Side-chain changes in an antibody Fv modelled against ZapA

The site on ZapA, a cell division protein from Gammaproteobacteria, posed a problem of mixed chemistry. Its largely helical face set basic, acidic and amide side chains close together, with few hydrophobic ones among them. A binder covering such a surface strips water from polar groups and must repay that cost through charge pairing, hydrogen bonds or close packing. All structures and shifts in binding described here were computed, and none was checked by experiment.

Target sequence: MSRSKENKPIAVTILGEEYMVACAPDEEEELQASAQYLHQKMREIRTSGRIISNEHVAVMAALNITHEMLQAQAEKESVADDITPRLRSVREKVEAALNESNQLEL

Starting Fv: VH: EVQLVESGGGLVQPGGSLRLSCAASGFTISNNDMSWVRQAPGKGLEWVATIVGLIPKTYYLDSVKGRFTISRDSSKNTLYLQMNSLRAEDTAVYYCAPDDNPGFQYWGQGTLVTVSS VL: DIQMTQSPSSLSASVGDRVTITCKASQNINKEVAWYQQKPGKAPKTLIYLASKLDTGVPSRFSGSGSGTDFTLTISSLQPEDFATYFCLQYYNARNTFGQGTKVEIK

In silico complex, binder last:
């Protein structure tokens, strides 16, 4: 029986609450960085908003992050349209390497 | 081991400027919310400013907004507080602390700012 | 902003006494309260976070409770090293606010 990887439960803390998330060992650092970003977004919403539930704050954070992601994709596609395929390939490899080591540095 | 070392405090006249520094080791400040908290002599603790780690957002106590600027240099792992138009009521020990874990778990030793003529 | 009203402002107690300090938030802040101890000339030290969780190395005579708006720090049997000033903090949002502090003095 072949198994390509083994996920383990990793604790992630967001707004003081712990969540157990199944995660491959080589993805743990990226998971923690993602949780930190979400935590900071949720606190931003709480700081600018009224008293609301964590569920509502989480939904608002997800919408904001989704919007930022879609804007970043549109901007990336616009730049890529002006770059030869070879330069795009090099940029993607550099971005992947940076994301593996420094994925939350924007 | 997490360490935070504040510096840059001193004596300054009203209307003057100072820049505080907080050198951090044992964690990366650009990933964390970082705060300045002050304590006037014989008084309680007062939050001053926060810079959010991964999002370009800052927050300020109302009485310092427009006069103080929180910033950081990721390459030096150092937090800054630029204080302009200083007033006597700004006299305090200034602490830096990460605010990104549950509350302020780690504190520096503080740096004293005295504003007097 | 969220106000944290801490009481009492000071108290006198003897070694062995049970001491209770309260903080009331001006709005629901779930459990996002921390408690700090500060001795003269020193930086604050974390005791409790998330209303009731002891920070590493904090003696078990310290306990915290509460949720929503009303929070309590309890020292079950006061020791000589516990004479200090105590502060609550809300970290529910990024505009943190502290209680005014409670000075615990030897009687």
């Amino acid at each position: 029986m072949s198994r390509s990887k083994e996920n383990k439960p990793i604790a992630v803390t967001i707004l003081g609450e712990e969540y157990m998330v199944a995660c491959a060992p080589d993805e743990e650092e990226e998971l923690q960085a993602s949780a930190q970003y979400l935590h900071q977004k949720m606190r931003e919403i709480r700081t600018s908003g009224r008293i609301i539930s964590n569920e509502h704050v989480a939904v608002m954070a997800a919408l904001n992050i989704t919007h930022e992601m879609l804007q970043a994709q549109a901007e990336k596609e616009s730049v890529a349209d002006d770059i030869t395929p070879r330069l795009r390939s090099v940029r993607e490899k550099v971005e992947a390497a940076l994301n593996e080591s420094n994925q939350l540095e924007l | 081991e997490v360490q935070l070392v504040e510096s840059g405090g001193g004596l300054v006249q009203p209307g003057g400027s100072l820049r505080l520094s907080c050198a951090a080791s044992g964690f990366t400040i650009s990933n964390n919310d970082m705060s300045w908290v002050r304590q006037a002599p014989g008084k309680g603790l007062e939050w001053v400013a926060t810079i959010v780690g991964l999002i370009p957002k800052t927050y300020y106590l109302d009485s310092v907004k427009g006069r103080f600027t929180i910033s950081r240099d990721s390459s030096k792992n150092t937090l800054y507080l630029q204080m302009n138009s200083l007033r006597a009521e700004d006299t305090a020990v200034y602490y830096c602390a990460p605010d990104d874990n549950p509350g302020f778990q780690y504190w520096g030793q503080g740096t004293l700012v005295t504003v007097s003529s | 902003d969220i106000q944290m009203t801490q009481s009492p402002s000071s108290l006198s107690a003897s070694v062995g006494d049970r001491v209770t300090i309260t903080c009331k938030a001006s709005q629901n802040i779930n459990k996002e309260v921390a408690w700090y101890q500060q001795k003269p000339g020193k930086a604050p030290k974390t005791l409790i976070y998330l209303a009731s969780k002891l920070d590493t190395g904090v003696p078990s005579r310290f306990s915290g409770s509460g949720s929503g708006t009303d929070f309590t720090l309890t020292i079950s049997s006061l020791q000589p090293e516990d004479f200090a000033t105590y502060f609550c903090l809300q970290y529910y949002n990024a505009r943190n606010t502290f209680g005014q502090g409670t000075k615990v003095e030897i009687k």

Numbering ran sequentially along each chain. Binder residues are marked heavy or light throughout, and unmarked residues belong to ZapA. In the starting model, heavy CDR-H2 lay over Q36, Y37, Q40 and K41, heavy D33 and heavy D99 paired with R43, and light CDR-L3 ran along R43, R46 and T47. Each round applied script-chosen changes to the parent, meaning the best design up to that point, which was at first the starting Fv.

Round 1. With heavy Y59R + light E32W, predicted binding dropped sharply. In the parent, heavy Y59 in CDR-H2 rested against T47, and light E32 in CDR-L1 formed a salt bridge with R46. The variant could not be placed reliably, so its contacts were unknown. Tryptophan may have been too bulky for the space beside R46, or the added arginine unwelcome near an already basic surface. The parent was retained.

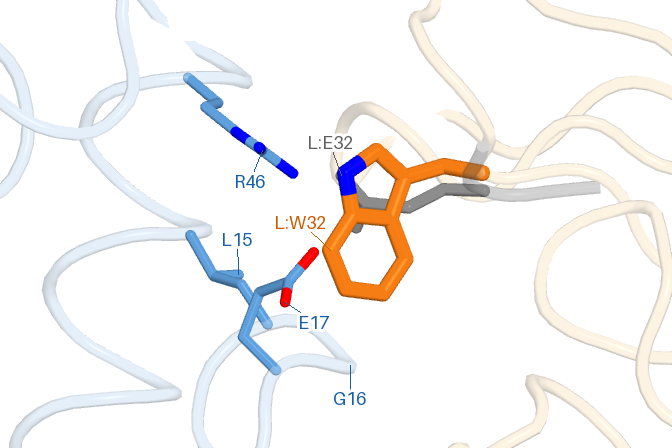
Light E32W laid onto the parent's pose near L15, G16, E17 and R46, with the old side chain in gray, the new one in orange and target residues in blue. Each close-up shows one of several predicted models, with close polar atoms joined by dashes; some don't hold up in repeat predictions, and the text doesn't count them.

Round 2. The heavy K57P + light N93D variant, modelled with the target, appeared to be a weaker binder. Heavy K57 in CDR-H2 had only grazed E44, while light N93 in CDR-L3 had touched T47 and made a backbone hydrogen bond to R43. No dependable pose emerged. Proline could have distorted its loop while removing a positive charge near E44, and aspartate could have been costly to bury against T47. Neither change was kept.

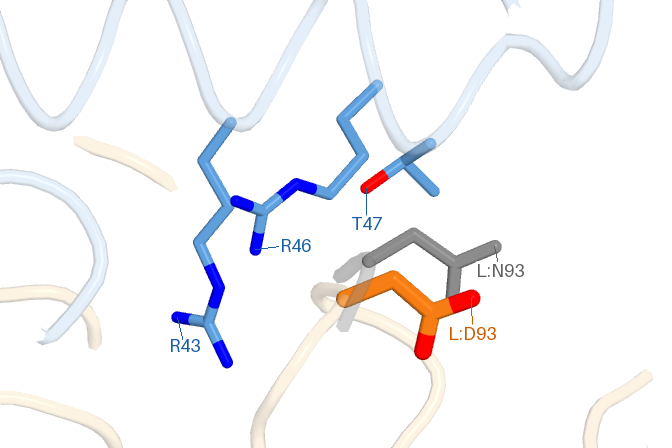
Light N93D beside target R43, R46 and T47.

Round 3. Heavy V52T + heavy G53A probably brought a loss in affinity. Both positions lay in CDR-H2 facing Q40, which heavy V52 pressed against and heavy G53 hardly reached. The variant's placement was uncertain. Threonine put a hydroxyl where a methyl group had been, and alanine restricted a backbone that may have needed the freedom of glycine. Either could have unsettled the loop, and the parent stood.

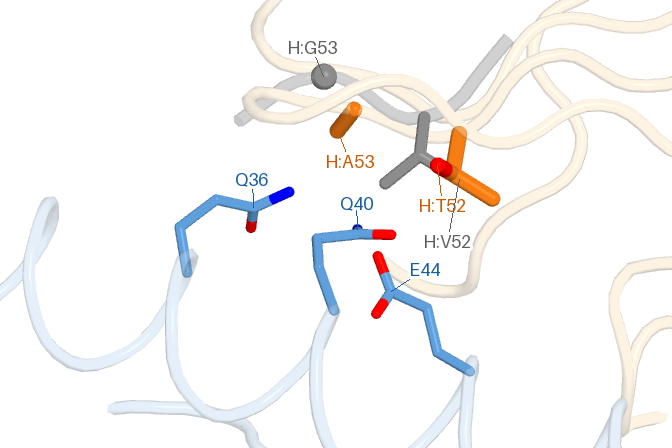
Heavy V52T + heavy G53A with target Q36, Q40 and E44.

Round 4. On taking heavy L54V + light Q27M, the binder was predicted to engage the target about as well as before. Heavy L54 had covered Q36, Y37 and Q40, with a backbone hydrogen bond to Q40. The shorter valine lacked that bond and lay against Y37, Q40 and K41. Heavy V52 left Q40, heavy I55 exchanged Y37 and Q40 for E44, and heavy Y59 gained a hydrogen bond to E44. In CDR-L1, light M27 did not hold the contact that glutamine had made with I51. Gains and losses apparently cancelled, and the parent was unchanged.

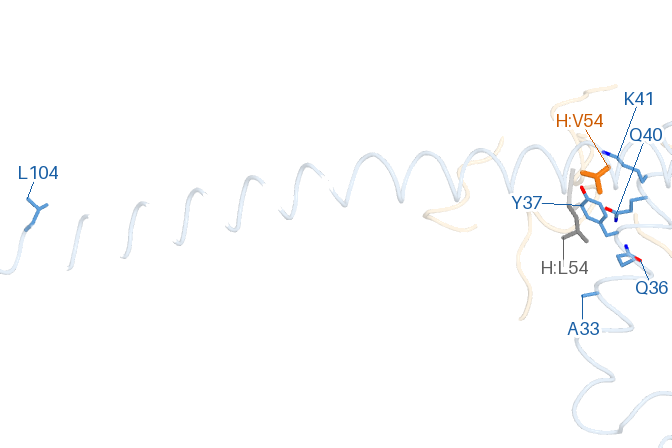
Heavy L54V among target A33, Q36, Y37, Q40 and K41.

Round 5. Computed engagement by the heavy G53D + light Y91F variant waned. Heavy G53 and light Y91, the latter in CDR-L3, had been in marginal contact with Q40 and R43, respectively. No trustworthy complex was obtained. As in round 3, a side chain at heavy position 53 may have crowded or strained the loop, although the loss of the tyrosine hydroxyl could also have contributed. Both changes were dropped.

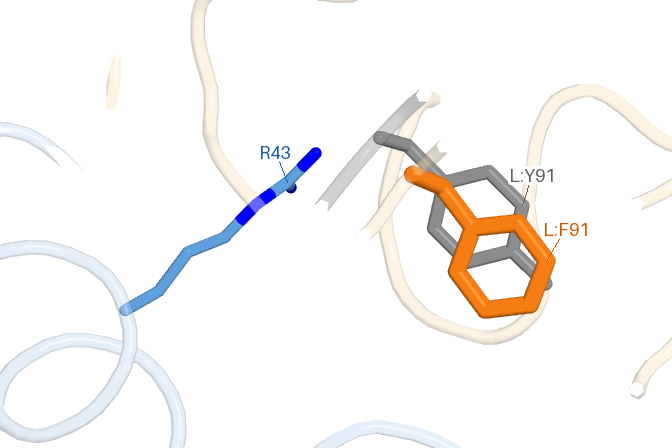
Light Y91F next to target R43.

Round 6. Given heavy I55P + light Q27L, the Fv was expected to bind much as the parent did. Heavy I55 in CDR-H2 had lain across Y37, Q40 and K41, and light Q27 against I51, but neither replacement held a steady contact. Heavy L54 also lost its hold on Y37 and Q40. The contacts did not explain why so much could be lost at so little cost. The parent was kept.

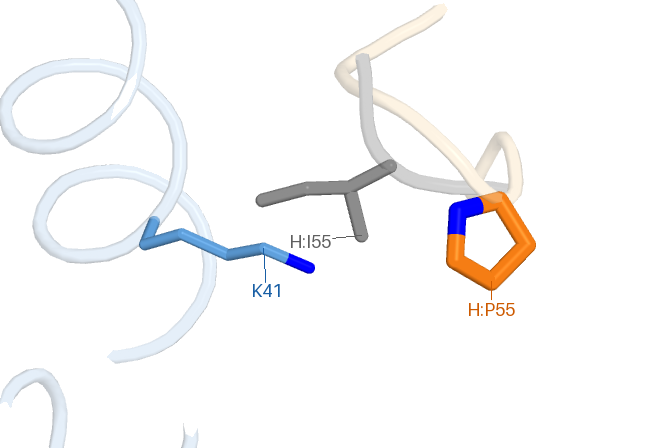
Heavy I55P near target K41, with the earlier binder laid onto the new pose.

Round 7. With heavy G53A + heavy D99E, binding fell in the model. Heavy G53 had skirted Q40, and heavy D99 in CDR-H3 had formed a salt bridge with R43. The variant had no well-defined pose. Glutamate kept the charge but carried it one methylene farther out, perhaps spoiling the fit. Heavy G53A had also been present in the loss of round 3, so it remained an equally plausible cause. The variant was set aside.

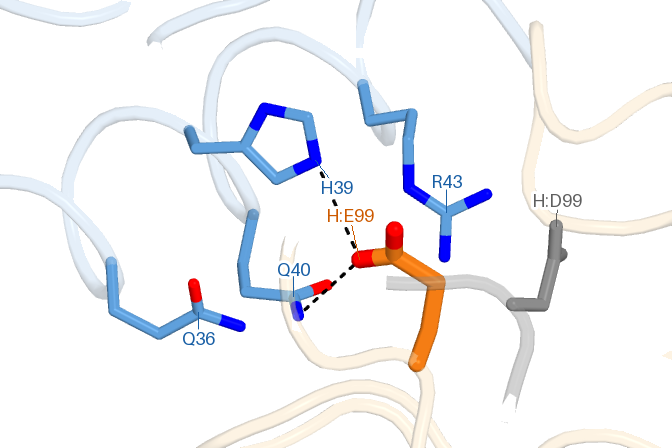
Heavy D99E with target Q36, H39, Q40 and R43.

Round 8. The modelled light Q27F + light Y92W variant seemed little different as a binder. In CDR-L3, light W92 preserved the tyrosine's packing and backbone hydrogen bond with R46, and its larger ring also reached I51. Light F27 only brushed I51, where glutamine had made firmer contact. Heavy V52 and heavy I55 shifted as in round 4. Either aromatic ring apparently suited R46, and none of the replacements at light position 27 had accompanied a clear effect. The parent remained.

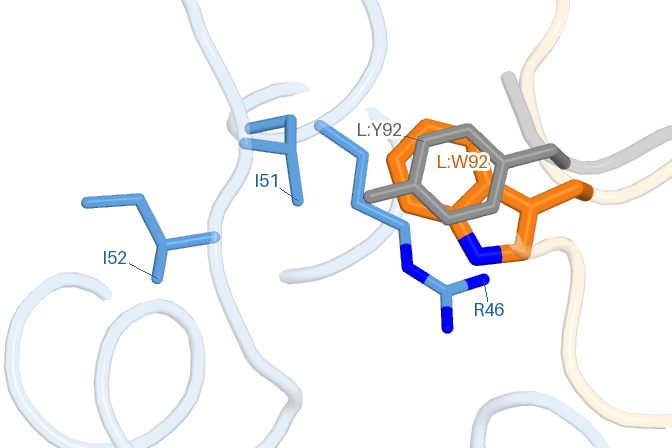
Light Y92W beside target R46, I51 and I52.

Round 9. Light Y91D + light A94Y probably brought a gain in affinity. Where light Y91 had scarcely met R43, aspartate formed a salt bridge with it. Light Y94 kept alanine's contact and backbone hydrogen bond with T47 and extended over R43 and E44. Light K31 gained a salt bridge with E17, while the heavy D100 hydrogen bond to Q36 and the light Q27 contact with I51 disappeared. The two CDR-L3 changes plausibly complemented R43 in different ways, one matching its charge and the other covering its side chain. Their shares could not be separated, and the variant became the parent.

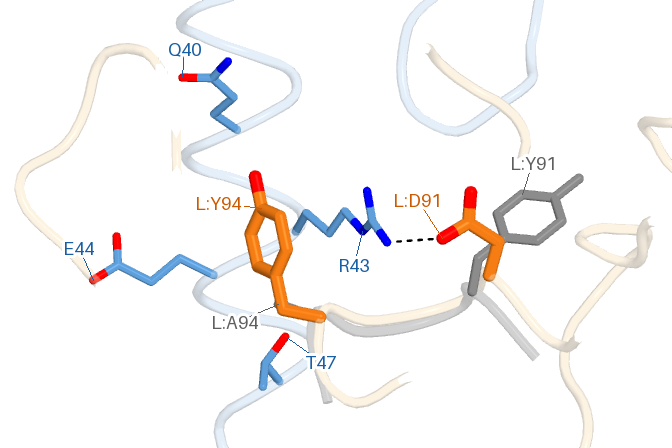
Light Y91D + light A94Y with target Q40, R43, E44 and T47.

Round 10. When the binder took on light E32F + light N93G, its predicted engagement was enhanced. Light F32 gave up the salt bridge with R46 and instead lay against both R46 and L15. Light G93 kept the backbone hydrogen bond to R43 but shed asparagine's contacts with R46 and T47. A ring able to cover a leucine and an arginine may have been worth more than an exposed ion pair, and glycine may have eased the loop's conformation. Since light E32W had been part of a large loss, ring size possibly mattered. Both changes were carried forward.

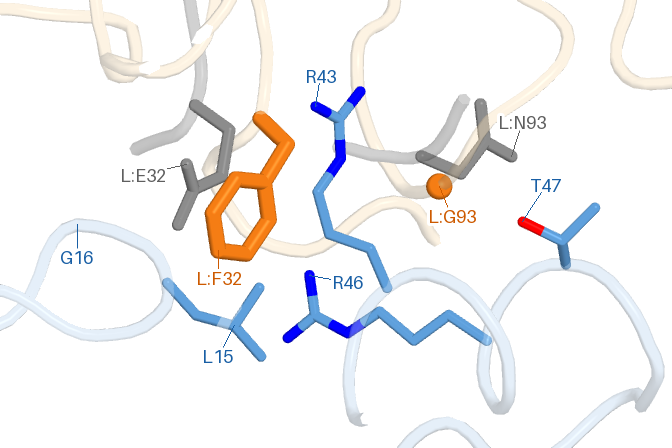
Light E32F + light N93G with target L15, G16, R43, R46 and T47.

Round 11. Engagement by the light D91Y + light Y94A variant weakened greatly in the calculation. This pair reversed round 9. Light Y91 made a backbone hydrogen bond to R43 in place of the salt bridge, and light A94 retained only its backbone bond to T47. Heavy D33 lost contact with Q40, and new contacts from heavy D100 to H39 and R43 evidently did not compensate. The result supported the value of the pair without ranking its members, and the parent was retained.

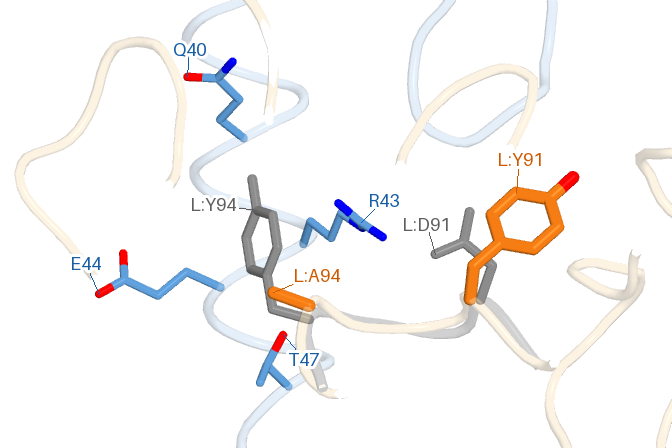
Light D91Y + light Y94A with target Q40, R43, E44 and T47.

Round 12. Given heavy L54F + light R95Y, the Fv was predicted to bind better. Heavy F54 kept the backbone hydrogen bond to Q40 and the contacts with Q36 and Y37, trading side-chain contact with Q40 for A33. Light Y95 in CDR-L3 rested on T47, as arginine had. Hydrogen bonds from heavy N31 to Q36 and from heavy D33 to Q40 were lost. Phenylalanine may have covered the nonpolar patch at A33 and Y37 more fully, and removing an arginine may have eased repulsion from R43 and R46. The pair entered the parent together.

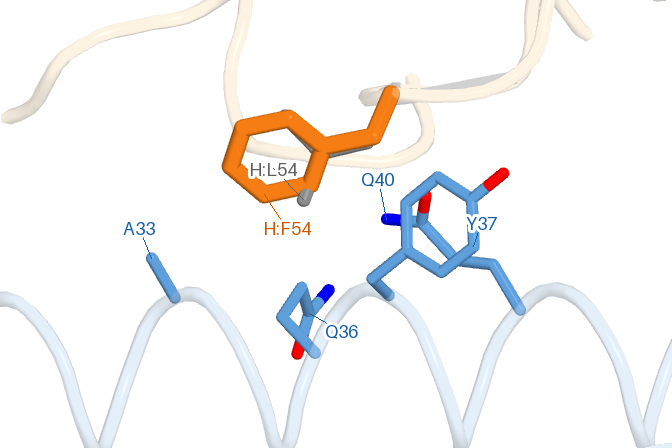
Heavy L54F against target A33, Q36, Y37 and Q40.

Round 13. With light Y92W + light Y94D, modelled binding dropped steeply. Light Y92 had lain along R46 and light Y94 over R43 and E44, each also making a backbone hydrogen bond. The variant could not be positioned with confidence. Light Y92W had been tolerated in round 8, albeit in an earlier parent, so suspicion fell mainly on light Y94D, which removed a ring and put negative charge near E44. Neither change was adopted.

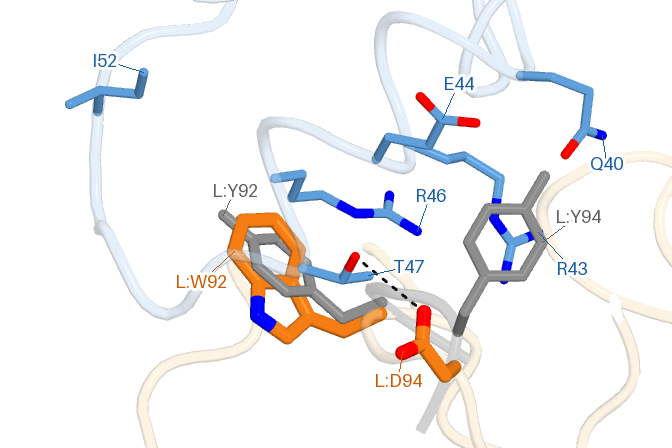
Light Y92W + light Y94D with target R43, E44, R46 and T47.

Round 14. The heavy N31D + light Y94V variant appeared in the model to be a much weaker binder. Heavy D31 in CDR-H1 kept asparagine's backbone hydrogen bond to Q40. Light V94 kept the backbone bond to T47 but no longer reached R43 or E44, although heavy Y59 picked up a hydrogen bond to E44. The lost coverage was the likelier cause, but a penalty from the new charge could not be excluded. The parent stood.

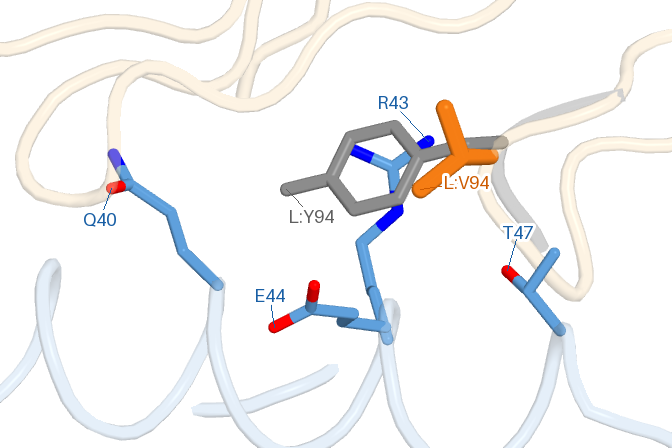
Light Y94V with target Q40, R43, E44 and T47.

Round 15. Heavy D99E + light Y94M probably lowered affinity. Heavy E99 preserved the salt bridge with R43, lay closely against that residue and added a hydrogen bond to H39, while heavy N101 gained contact with T13. Light M94 maintained tyrosine's contacts with R43, E44 and T47. The contacts alone therefore did not account for the loss. Methionine's reach may explain why it was milder than with shorter residues there, and both new side chains may have paid for their flexibility. The variant was not kept.

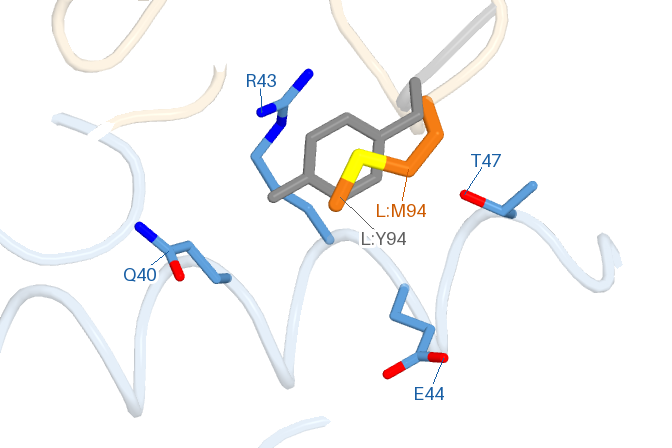
Light Y94M with target Q40, R43, E44 and T47.

Round 16. On taking light F32E + light Y94A, the binder's engagement was predicted to be severely impaired. These reversions removed the ring lying on L15 and R46 and the ring lying on R43 and E44, and no credible pose remained. Light D91 was still present, so it was evidently not enough to sustain the interface without both rings. The parent was again retained.

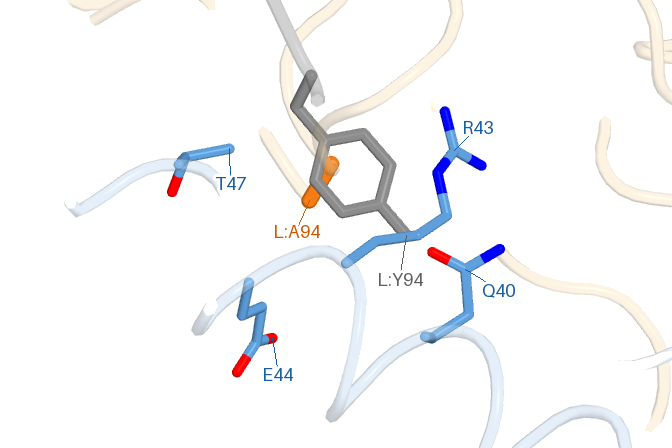
Light Y94A with target Q40, R43, E44 and T47.

Round 17. Computed engagement by the heavy F54D + light K31H variant waned markedly. Heavy F54 had covered A33, Q36 and Y37, and light K31 in CDR-L1 had paired with E17. The variant's position was unresolved. Aspartate would have put a charge against a largely nonpolar patch, and histidine, shorter than lysine and mostly neutral, would have been a poor partner for E17. Either could explain the loss, and both were discarded.

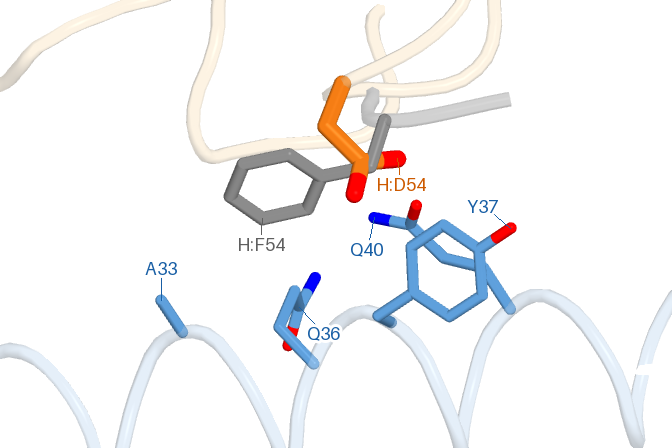
Heavy F54D laid onto the parent's pose near target A33, Q36, Y37 and Q40.

The best design overall was the parent established in round 12, carrying heavy L54F + light E32F + light Y91D + light N93G + light A94Y + light R95Y. It was predicted to bind far better than the starting Fv, although its modelled interface was only moderately certain.

Final Fv: VH: EVQLVESGGGLVQPGGSLRLSCAASGFTISNNDMSWVRQAPGKGLEWVATIVGFIPKTYYLDSVKGRFTISRDSSKNTLYLQMNSLRAEDTAVYYCAPDDNPGFQYWGQGTLVTVSS VL: DIQMTQSPSSLSASVGDRVTITCKASQNINKFVAWYQQKPGKAPKTLIYLASKLDTGVPSRFSGSGSGTDFTLTISSLQPEDFATYFCLQDYGYYNTFGQGTKVEIK

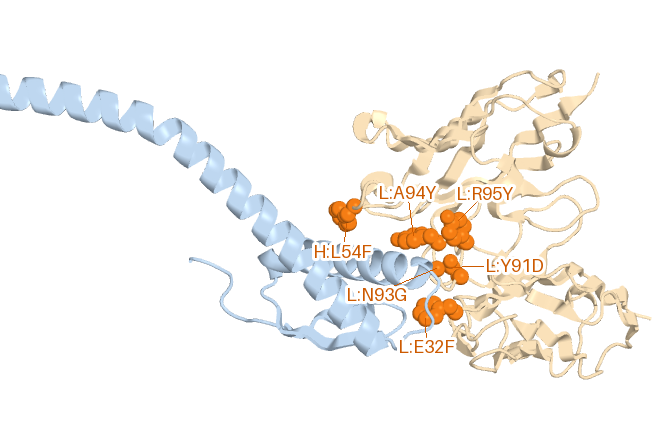
The whole final complex, with the target in pale blue, the binder in pale orange and the side chains that differ from the start as orange spheres.

Taken together, the predictions favored an interface centered on R43, with aspartates at heavy 33, heavy 99 and light 91 meeting its charge and a tyrosine at light 94 covering it and E44. Around this center they favored aromatic rings: phenylalanine at light 32 on L15 and R46, tyrosine or tryptophan at light 92 on R46, phenylalanine at heavy 54 on A33, Q36 and Y37, and tyrosines at heavy 59 and light 95 on T47. Lysines at light 31 and heavy 57 paired with E17 and E44. Glycine suited heavy 53 and light 93, while light 27 tolerated varied side chains.

Because changes always came in pairs, these preferences remained inferences. The predictions argued most consistently against replacing light Y94, especially with a short or acidic residue. They also disfavored variants that added a side chain at heavy 53, lengthened heavy D99, placed tryptophan at light 32, or put a charge at heavy 54 while removing light K31. On this site, the models favored acids directed at R43 and well-fitted rings over the surrounding surface.